# Substitutions in a nanobody against a metal-binding protein

The target is a metal-binding protein from Pseudomonadota.

Target sequence: MGIFFESYQAKVCCLCGSGESLTGEHKIKASALRKIFGKDRMVIGNFDGESIVRPAQGPKSEAFHFTARMCSTCNGARTQAADREFDRFHALVSARLLKGEDPSSVFDLPQYEIGSEAYLNVFRYFSKLLCCHVAESSGPRPLDVSRFAIGAVDRNVVWLRIDADPTYQDFREAHGEHKYAAHGGLIVPVDSTTRRPTSFISSISLGAVRYRFWTNLLPISGEALRWFHRAFWDKCQAAHKDAVENPLSDKQKRRLGV

Starting nanobody, numbered sequentially along the chain: QVQLVESGGGLVQAGGSLRLSCAASGRITPNYAMGWFRQAPGKEREIVGAILPLNGLTYYADSVRGRVTISRDYAQNTVYLQMNSLKPEDTAVYYCAALEIGPGEDYTLEENYEYWGQGTQVTVSS

Predicted complex (target, then binder):
């Protein structure tokens, strides 16, 4: 019974499950962030996916491609409006941050009234990225997130936090004014008592702006992973154990400015 | 900084209705859950319900389920608690509270709420 999740395979779309006309999608390089947070692309706990600064060749580099696939319909007509809205949204956010304003004030604009098409499209973009991260981590497709991402429903279940990327300052000092990008891969915290996965978390940084986005799992959704998606559940438990045993060093914390 | 001011409390007869308002000042982002809590004399404060403005989900405590509705006016930055079929045991000080939701954060737990109003008294006479 897949009322919360549907099993994912590399030969199907990470948004709708179709096997037809599969294409790739862009992300910020997962392997760079894996170097910070382990090779499984999974981090447990309050680890927020902040990356160690390194140069990237640009937005089109291989570092920004998911290994997970999307069908041409989902990568086109279903999500194209969300992709275009994100470009407008990011420009507005960037301008505010550069002026020293709270970047979340972008939501004070009338066009981003909660429930408007522009508002929904911003969150559809992040919902799409989150689904692709889950699929790349061999996780099952979260149906509430994926249905929202493709516009099948208008019920958003993804949260967004926008702030200044703390590693961008280090990047500018080391490399001057260059295009900077990073992403957090997938972080799946688990409850310390029940060991249930509690959320799917990711992040991207573009220039000085960091976007952190997540969905919170209901207890029953987290339990569904244990009963119906055991391989992924075990992967989350292994990643949690690794994170407990190998916390950030003082050197890594100092490099991140903590 | 966020300030919350409740209004609309007062005296009402059993079986009646009352609508409480919580006006927010300061920046409330789409990440905030808005909760209503109440404290009867000599009792611990308890959740009445909460609304997640991002996705429209609402939570209601069992003691009030079916009798209350939480709604939000985003243009006025105001949250409402509509209470119907009021009973004497609903007599309490009602508080509005706000919580910026993080990953895995439980919006039903009082201790997670960051901002609180001063409260408004509701008295239900028999």
């Amino acid at each position: 019974m897949g009322i919360f999740f549907e099993s994912y395979q590399a030969k199907v779309c990470c948004l709708c499950g179709s096997g037809e006309s599969l294409t790739g999608e862009h992300k910020i390089k997962a392997s760079a962030l894996r170097k910070i947070f382990g090779k499984d692309r999974m981090v447990i706990g309050n680890f927020d996916g902040e990356s160690i600064v390194r140069p990237a060749q640009g937005p089109k580099s291989e570092a920004f491609h998911f290994t997970a696939r999307m069908c041409s319909t989902c990568n086109g007509a279903r999500t194209q409006a969300a992709d275009r809205e994100f470009d407008r949204f990011h420009a507005l956010v960037s301008a505010r941050l550069l002026k020293g304003e709270d970047p979340s004030s972008v939501f004070d604009l009338p066009q981003y009234e909660i429930g408007s098409e522009a508002y929904l499209n911003v969150f559809r973009y992040f919902s799409k990225l989150l689904c692709c991260h889950v699929a790349e981590s061999s996780g099952p497709r979260p149906l509430d997130v994926s249905r929202f991402a493709i516009g099948a429903v208008d019920r958003n279940v993804v949260w967004l936090r926008i702030d200044a990327d703390p590693t961008y300052q280090d990047f500018r000092e080391a490399h001057g004014e260059h295009k900077y990008a990073a992403h957090g891969g997938l972080i799946v915290p688990v409850d310390s008592t029940t060991r249930r996965p509690t959320s799917f978390i990711s992040s991207i940084s573009l220039g000085a702006v960091r976007y952190r986005f997540w969905t919170n799992l209901l207890p029953i959704s987290g339990e569904a992973l244990r009963w119906f998606h055991r391989a992924f559940w075990d992967k989350c438990q292994a990643a949690h154990k690794d994170a407990v045993e190998n916390p950030l060093s003082d050197k890594q914390k100092r490099r991140l400015g903590v | 900084q966020v300030q919350l001011v409740e209004s609309g409390g007062g005296l009402v007869q059993a079986g009646g209705s009352l609508r409480l308002s919580c006006a927010a000042s300061g920046r409330i982002t789409p990440n905030y859950a808005m909760g209503w809590f109440r404290q009867a004399p000599g009792k611990e404060r308890e959740i009445v319900g909460a609304i997640l403005p991002l996705n429209g989900l609402t939570y209601y405590a069992d003691s009030v389920r079916g009798r209350v509705t939480i709604s939000r006016d985003y243009a006025q930055n105001t949250v409402y608690l509509q209470m119907n079929s009021l009973k004497p045991e609903d007599t309490a000080v009602y508080y509005c509270a706000a919580l910026e939701i993080g990953p895995g954060e439980d919006y039903t737990l009082e201790e997670n709420y960051e901002y609180w109003g001063q409260g408004t008294q509701v008295t239900v006479s028999s």

All structures and outcomes described here come from computation, and none has been measured in an experiment.

## L57D

The predicted interaction between the target and the L57D variant benefits from the substitution. Leu57, in the binder's CDR2, has no lasting contact with the target, whereas Asp57 forms a salt bridge with target Arg155. Binder Pro30 also comes to rest against target Ile114.

The likely reason for the gain is that an idle hydrophobic side chain gives way to one that can pair with the nearby guanidinium group. L57D becomes part of the parent sequence, the best design so far, against which each new variant is judged.

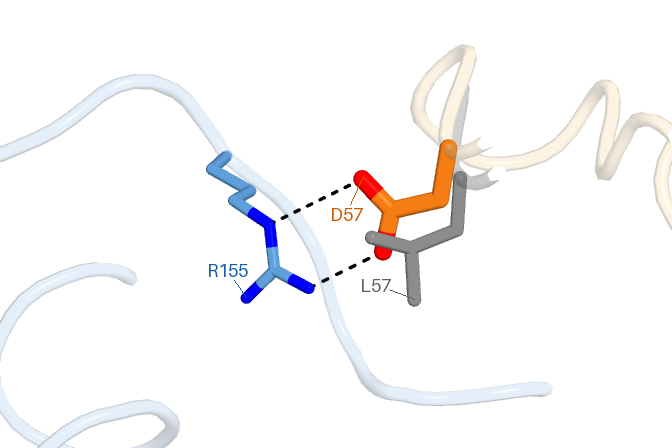
L57D beside target Arg155, with the old side chain in gray, the new one in orange and the target in blue. Dashes in these pictures mark polar contacts in a single prediction; only those that persist from model to model count as bonds in the text.

## D57A

Bearing the D57A substitution, the binder is predicted to bind the target less strongly. The salt bridge disappears, and Ala57 only grazes target Arg155. A methyl group can neither balance the arginine's charge nor accept a hydrogen bond from it, which suggests that aspartate does more than simply remove the bulk of leucine. The parent sequence keeps Asp57.

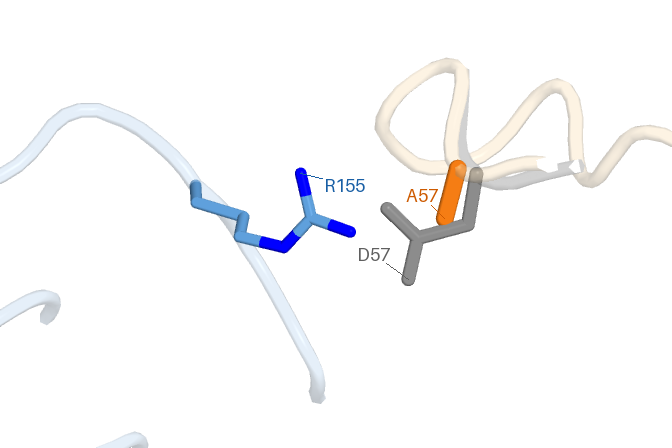
D57A, drawn with target Arg155.

## D57Q

With D57Q in place, the target is expected to be engaged less well than by the parent sequence. Gln57 finds no stable partner to replace the salt bridge to target Arg155, and a new contact between binder Pro53 and target Trp159 does not make up the difference.

Polarity alone is apparently not enough here. Glutamine can accept hydrogen bonds, but its longer, flexible side chain may not settle where the arginine can use it. Asp57 stays.

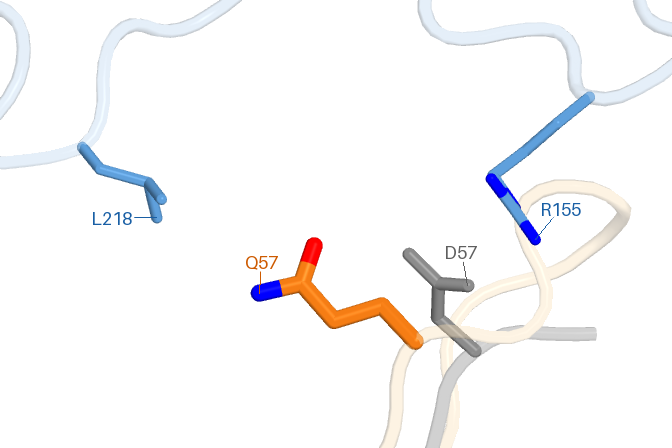
D57Q, drawn with target Arg155 and Leu218.

## I101L, G102N and G104L

With I101L, G102N and G104L, all in CDR3, the predicted affinity of the binder for the target falls sharply. Leu101 behaves like the isoleucine, lying against target Trp159 and making a backbone hydrogen bond to target Arg161. The other positions change more. Gly102 makes backbone hydrogen bonds to target Trp214 and Asn216, while Asn102 bonds to target Arg161 and Arg212 instead. Leu104 trades the backbone bond from Gly104 to target Asn216 for packing against target Pro189 and Ile201.

Elsewhere, binder Asn31 loses its packing against target Trp159, although binder Arg27, Pro53 and Glu100 gain contacts. A plausible reading is that the new interactions cannot replace the loop's backbone grip on target Asn216, but this variant cannot assign blame to a single substitution. None is kept.

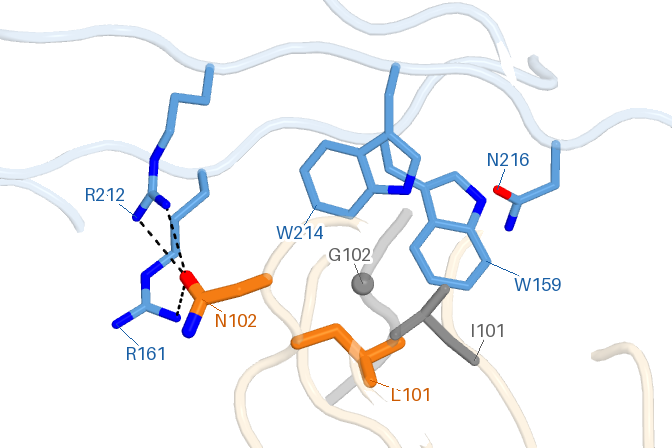
I101L and G102N among target Trp159, Arg161, Arg212, Trp214 and Asn216.

## P53I

P53I is a probable improvement in predicted binding. Pro53, in CDR2, only brushes target Ile114, and Ile53 is in similarly marginal contact with target Ile114 and Tyr119. Nearby, binder Pro30 gains packing with target Phe123 and loses it with Ile114. Binder Leu54 loses contact with target Val158, and binder Ile101 loses its backbone bond to target Arg161.

These contacts do not readily explain the gain. Releasing proline's backbone constraint might let the loop settle better, but that is conjecture. P53I joins L57D in the parent sequence.

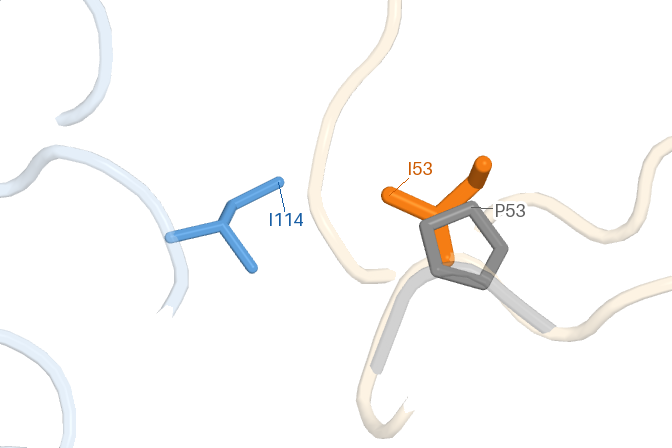
P53I, drawn with target Ile114.

## P30L, L54D and P103G

The modelled interaction between the target and the P30L, L54D, P103G variant suffers badly. No reliable bound arrangement emerges, so only the parent's contacts can be described. There, CDR1 Pro30 sits against target Phe107, Tyr119 and Phe123. CDR2 Leu54 lies against target Phe123, Asn156, Val157 and Trp159, with a backbone hydrogen bond to Tyr119. CDR3 Pro103 covers target Ile201 and Trp214.

Aspartate at 54 would put a charge on a largely nonpolar surface, and glycine at 103 would remove both packing and rigidity. Either could be costly, though neither effect can be separated from that of P30L. The parent sequence is unchanged.

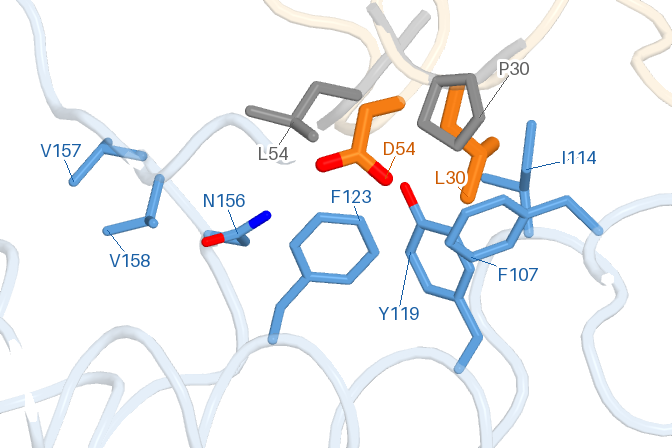
L54D and P30L laid onto the earlier design's pose, with target Phe107, Ile114, Tyr119, Phe123, Asn156, Val157 and Val158.

## N55Y, I101V and G102Q

Bearing N55Y, I101V and G102Q, the binder is predicted to bind far less strongly, and it cannot be placed on the target with confidence. In the parent sequence, CDR2 Asn55 hydrogen bonds to the backbone of target Asn156, Ile101 rests on target Trp159, and the Gly102 backbone bonds to target Trp214 and Asn216.

A bulky tyrosine is unlikely to reproduce asparagine's short-range bond, valine offers the tryptophan less surface, and glutamine restricts the backbone more than glycine does. Which of these matters most is unresolved, and all are dropped.

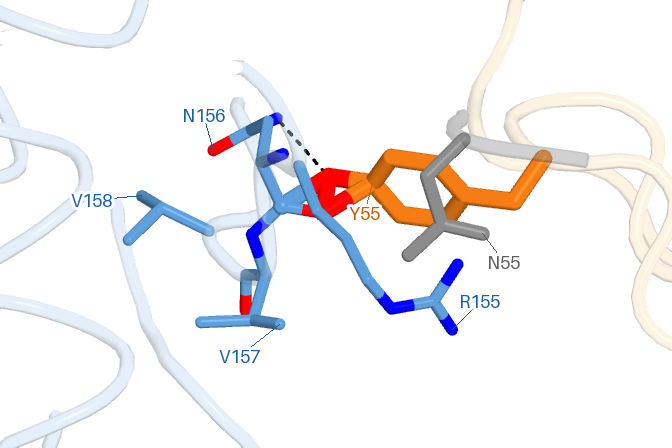
N55Y, drawn with target Arg155, Asn156, Val157 and Val158.

## G102E

With G102E in place, the target is predicted to be engaged about as well as by the parent sequence. Glu102 forms a salt bridge with target Arg161 but gives up glycine's backbone bonds to target Trp214 and Asn216. Binder Pro30 also slips off target Phe123. This looks like an even trade, with the new charge pair only paying for what it displaces. Gly102 is retained.

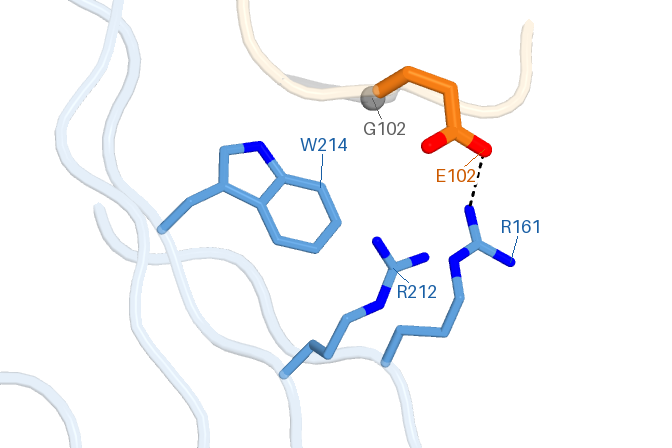
G102E, drawn with target Arg161, Arg212 and Trp214.

## G102N

With G102N, the computed affinity stays about where it was. Asn102 exchanges the same backbone bonds for a hydrogen bond to target Arg161, and the backbone of binder Ile101 regains its own bond to that arginine.

Asparagine at 102 is therefore tolerated alone, at least in this parent sequence, and is unlikely to explain by itself the large loss seen with I101L and G104L. It is not carried forward.

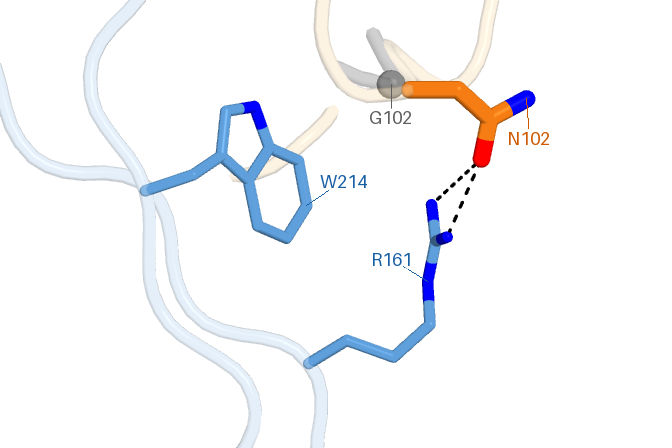
G102N, drawn with target Arg161 and Trp214.

## D57S

D57S is probably a wash for predicted binding. Ser57 replaces the salt bridge with a hydrogen bond to the same target residue, Arg155.

This refines the picture of position 57, where a negative charge appears to be optional. Aspartate and serine are both short and offer the arginine an oxygen, whereas leucine, alanine and glutamine make no steady polar contact with it. The parent sequence continues with Asp57.

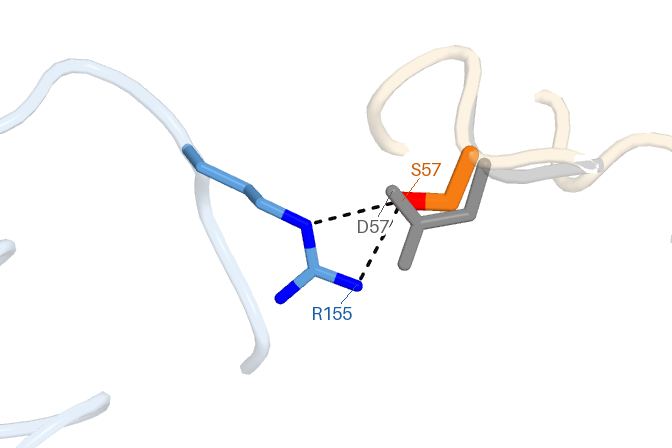
D57S, drawn with target Arg155.

## I101L

The predicted interaction between the target and the I101L variant is essentially unaffected. Leu101 lies against target Trp159 just as Ile101 does, so the indole seems to accept either branching pattern. Ile101 stays.

Since I101L and G102N are each neutral alone, suspicion for their earlier joint result with G104L shifts to that substitution or to the combination. G104L has not been isolated, however, and that variant still had Pro53.

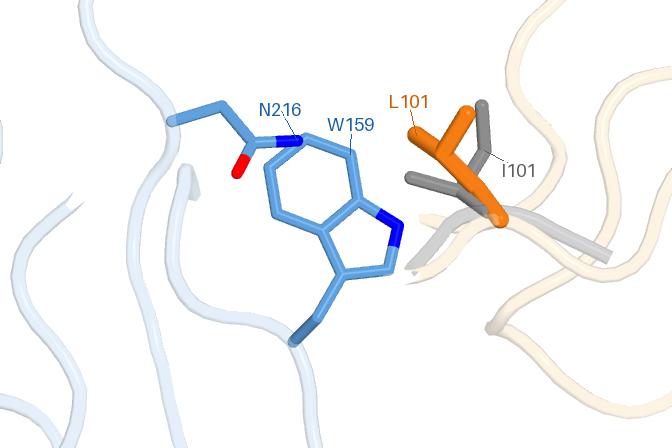
I101L, drawn with target Trp159 and Asn216.

## G102R

Bearing the G102R substitution, the binder is expected to bind with roughly unchanged strength. Arg102 keeps the backbone hydrogen bond to target Asn216 and loses the one to Trp214, while its side chain adds no contact. With acidic, neutral and basic replacements all tolerated singly, position 102 looks permissive but unrewarding. Glycine remains.

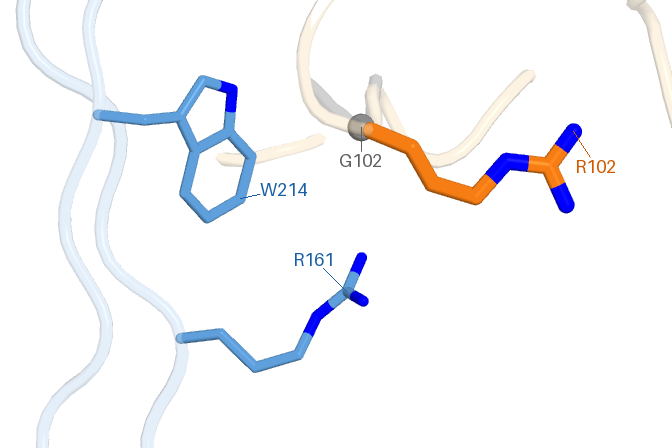
G102R, drawn with target Arg161 and Trp214.

## L54M

With L54M in place, the modelled binder engages the target about as well as the parent sequence does. Met54 keeps contact with target Val157 and Trp159 and adds Val158, but loses the packing with Phe123 and Asn156 and the backbone bond to Tyr119. Binder Pro30 shifts from target Phe123 to Ile114.

A flexible hydrophobic side chain of similar size seems to redistribute the packing without improving it. Leu54 is kept.

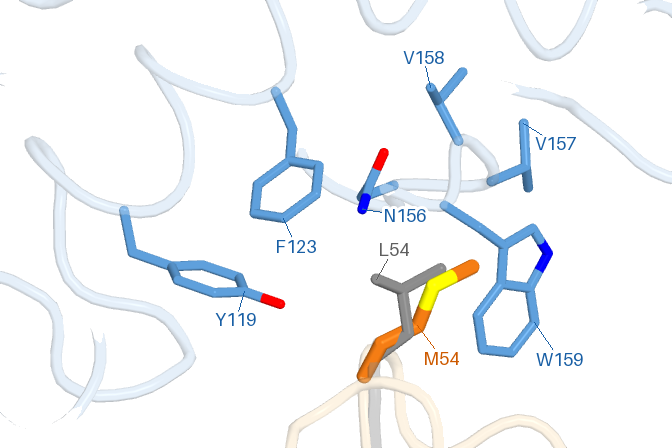
L54M among target Tyr119, Phe123, Asn156, Val157, Val158 and Trp159.

## N55S, D57E and G102R

With N55S, D57E and G102R, the predicted affinity falls steeply. Ser55 loses asparagine's hydrogen bond to the backbone of target Asn156 and hardly reaches that residue, while neighboring binder Leu54 loses contact with target Val157. Glu57 preserves the salt bridge to target Arg155. Arg102 lacks glycine's backbone bonds and now brings its positive charge close to target Arg161.

Because G102R alone is neutral, the loss presumably involves the CDR2 substitutions, perhaps compounded by charge repulsion. The missing Asn55 bond is a reasonable suspect, though unproven. The parent sequence takes none of these.

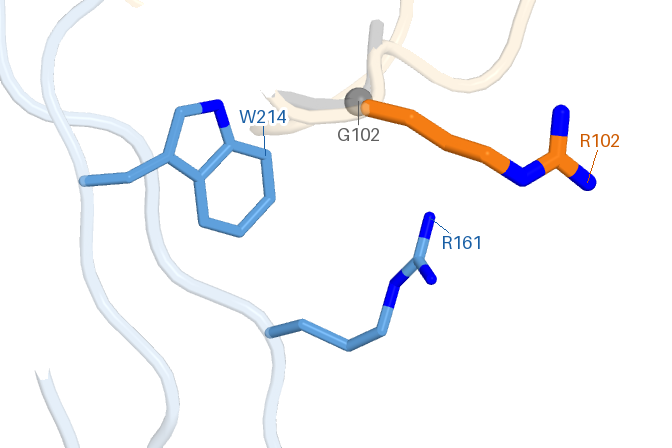
G102R in the combined variant, drawn with target Arg161 and Trp214.

## L109E

For predicted binding, L109E is a probable wash. Neither leucine nor glutamate at this CDR3 position makes lasting contact with the target, which likely explains why such a large chemical change has so little effect. Leu109 stays.

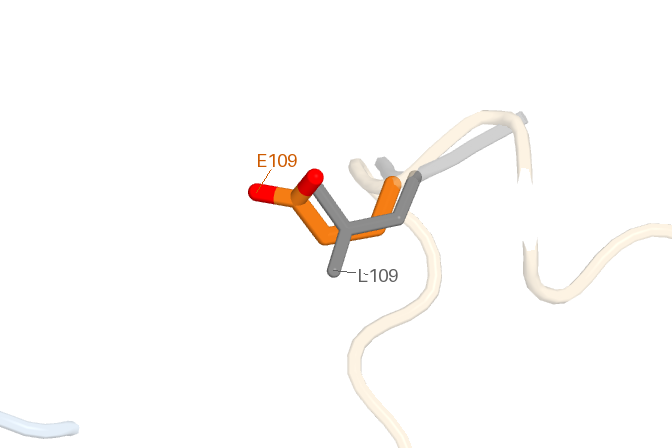
L109E, with no target residue near enough to be drawn.

## T29S, P30I and L54F

The computed interaction with the target benefits from T29S, P30I and L54F together. In CDR1, Thr29 only skims target Ser104, and Ser29 has no stable contact. Ile30 keeps proline's packing against target Phe107, Tyr119 and Phe123 and reaches Ile114 as well. In CDR2, Phe54 retains the backbone bond to target Tyr119 and the packing with Asn156, Val157 and Trp159, but no longer lies against Phe123.

Elsewhere, binder framework residue Tyr74 gains a hydrogen bond to target Asp108, binder Ile101 recovers its backbone bond to target Arg161, and binder Arg27 loses its salt bridge to target Asp102. Fuller coverage of the nonpolar surface is a plausible cause of the gain, but the credit belongs to the set. All three substitutions are kept.

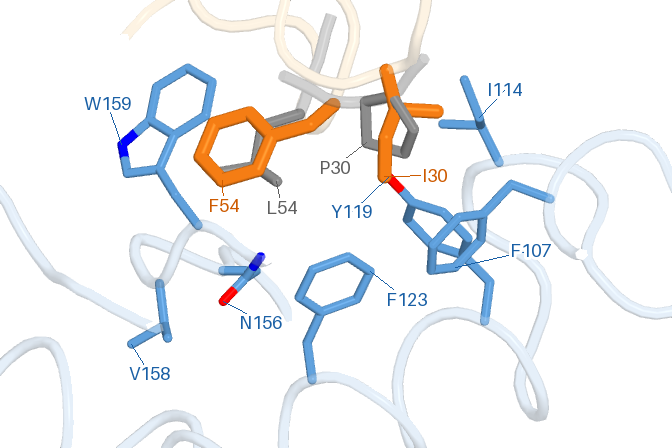
L54F and P30I among target Phe107, Ile114, Tyr119, Phe123, Asn156, Val158 and Trp159.

## The resulting sequence

The best design overall carries T29S, P30I, P53I, L54F and L57D. Its interface is modelled with confidence, and it is predicted to bind far better than the starting nanobody.

Final sequence: QVQLVESGGGLVQAGGSLRLSCAASGRISINYAMGWFRQAPGKEREIVGAILIFNGDTYYADSVRGRVTISRDYAQNTVYLQMNSLKPEDTAVYYCAALEIGPGEDYTLEENYEYWGQGTQVTVSS

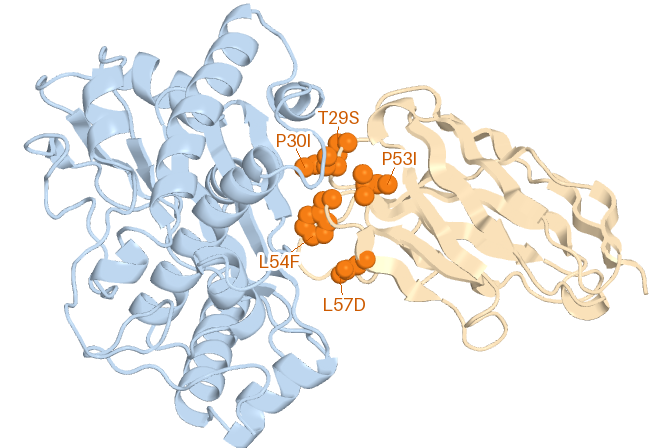
The whole final complex, with the target in pale blue, the binder in pale orange and the side chains that differ from the start as orange spheres.

## What this target wants from a binder

The predictions favor hydrophobic coverage of the target's aromatic residues. Binder Ile30 spans target Phe107, Ile114, Tyr119 and Phe123, while binder Asn31, Leu52, Phe54 and Ile101 gather around target Trp159. Binder Pro103 covers target Ile201 and Trp214. Position 54 accommodates leucine, methionine or phenylalanine, position 101 takes isoleucine or leucine, and isoleucine is preferred to proline at 53 despite making little contact.

Around this core, the predictions favor well-placed polar groups. Binder position 57 does best with aspartate or serine facing target Arg155. The best design also keeps Asn31 and Asn55 bonded to the target backbone at Leu160 and Asn156, Arg27 and Tyr74 paired with target Asp108, and the backbones of Gly102 and Gly104 bonded to target Asn216. The single substitutions tried at binder positions 102 and 109 bring no gain.

The predictions argue against leucine, alanine or glutamine at 57. They also suggest caution with a charge at 54 and with replacing Asn55, Pro103 or Gly104, although the evidence for each of these comes only from variants with several substitutions.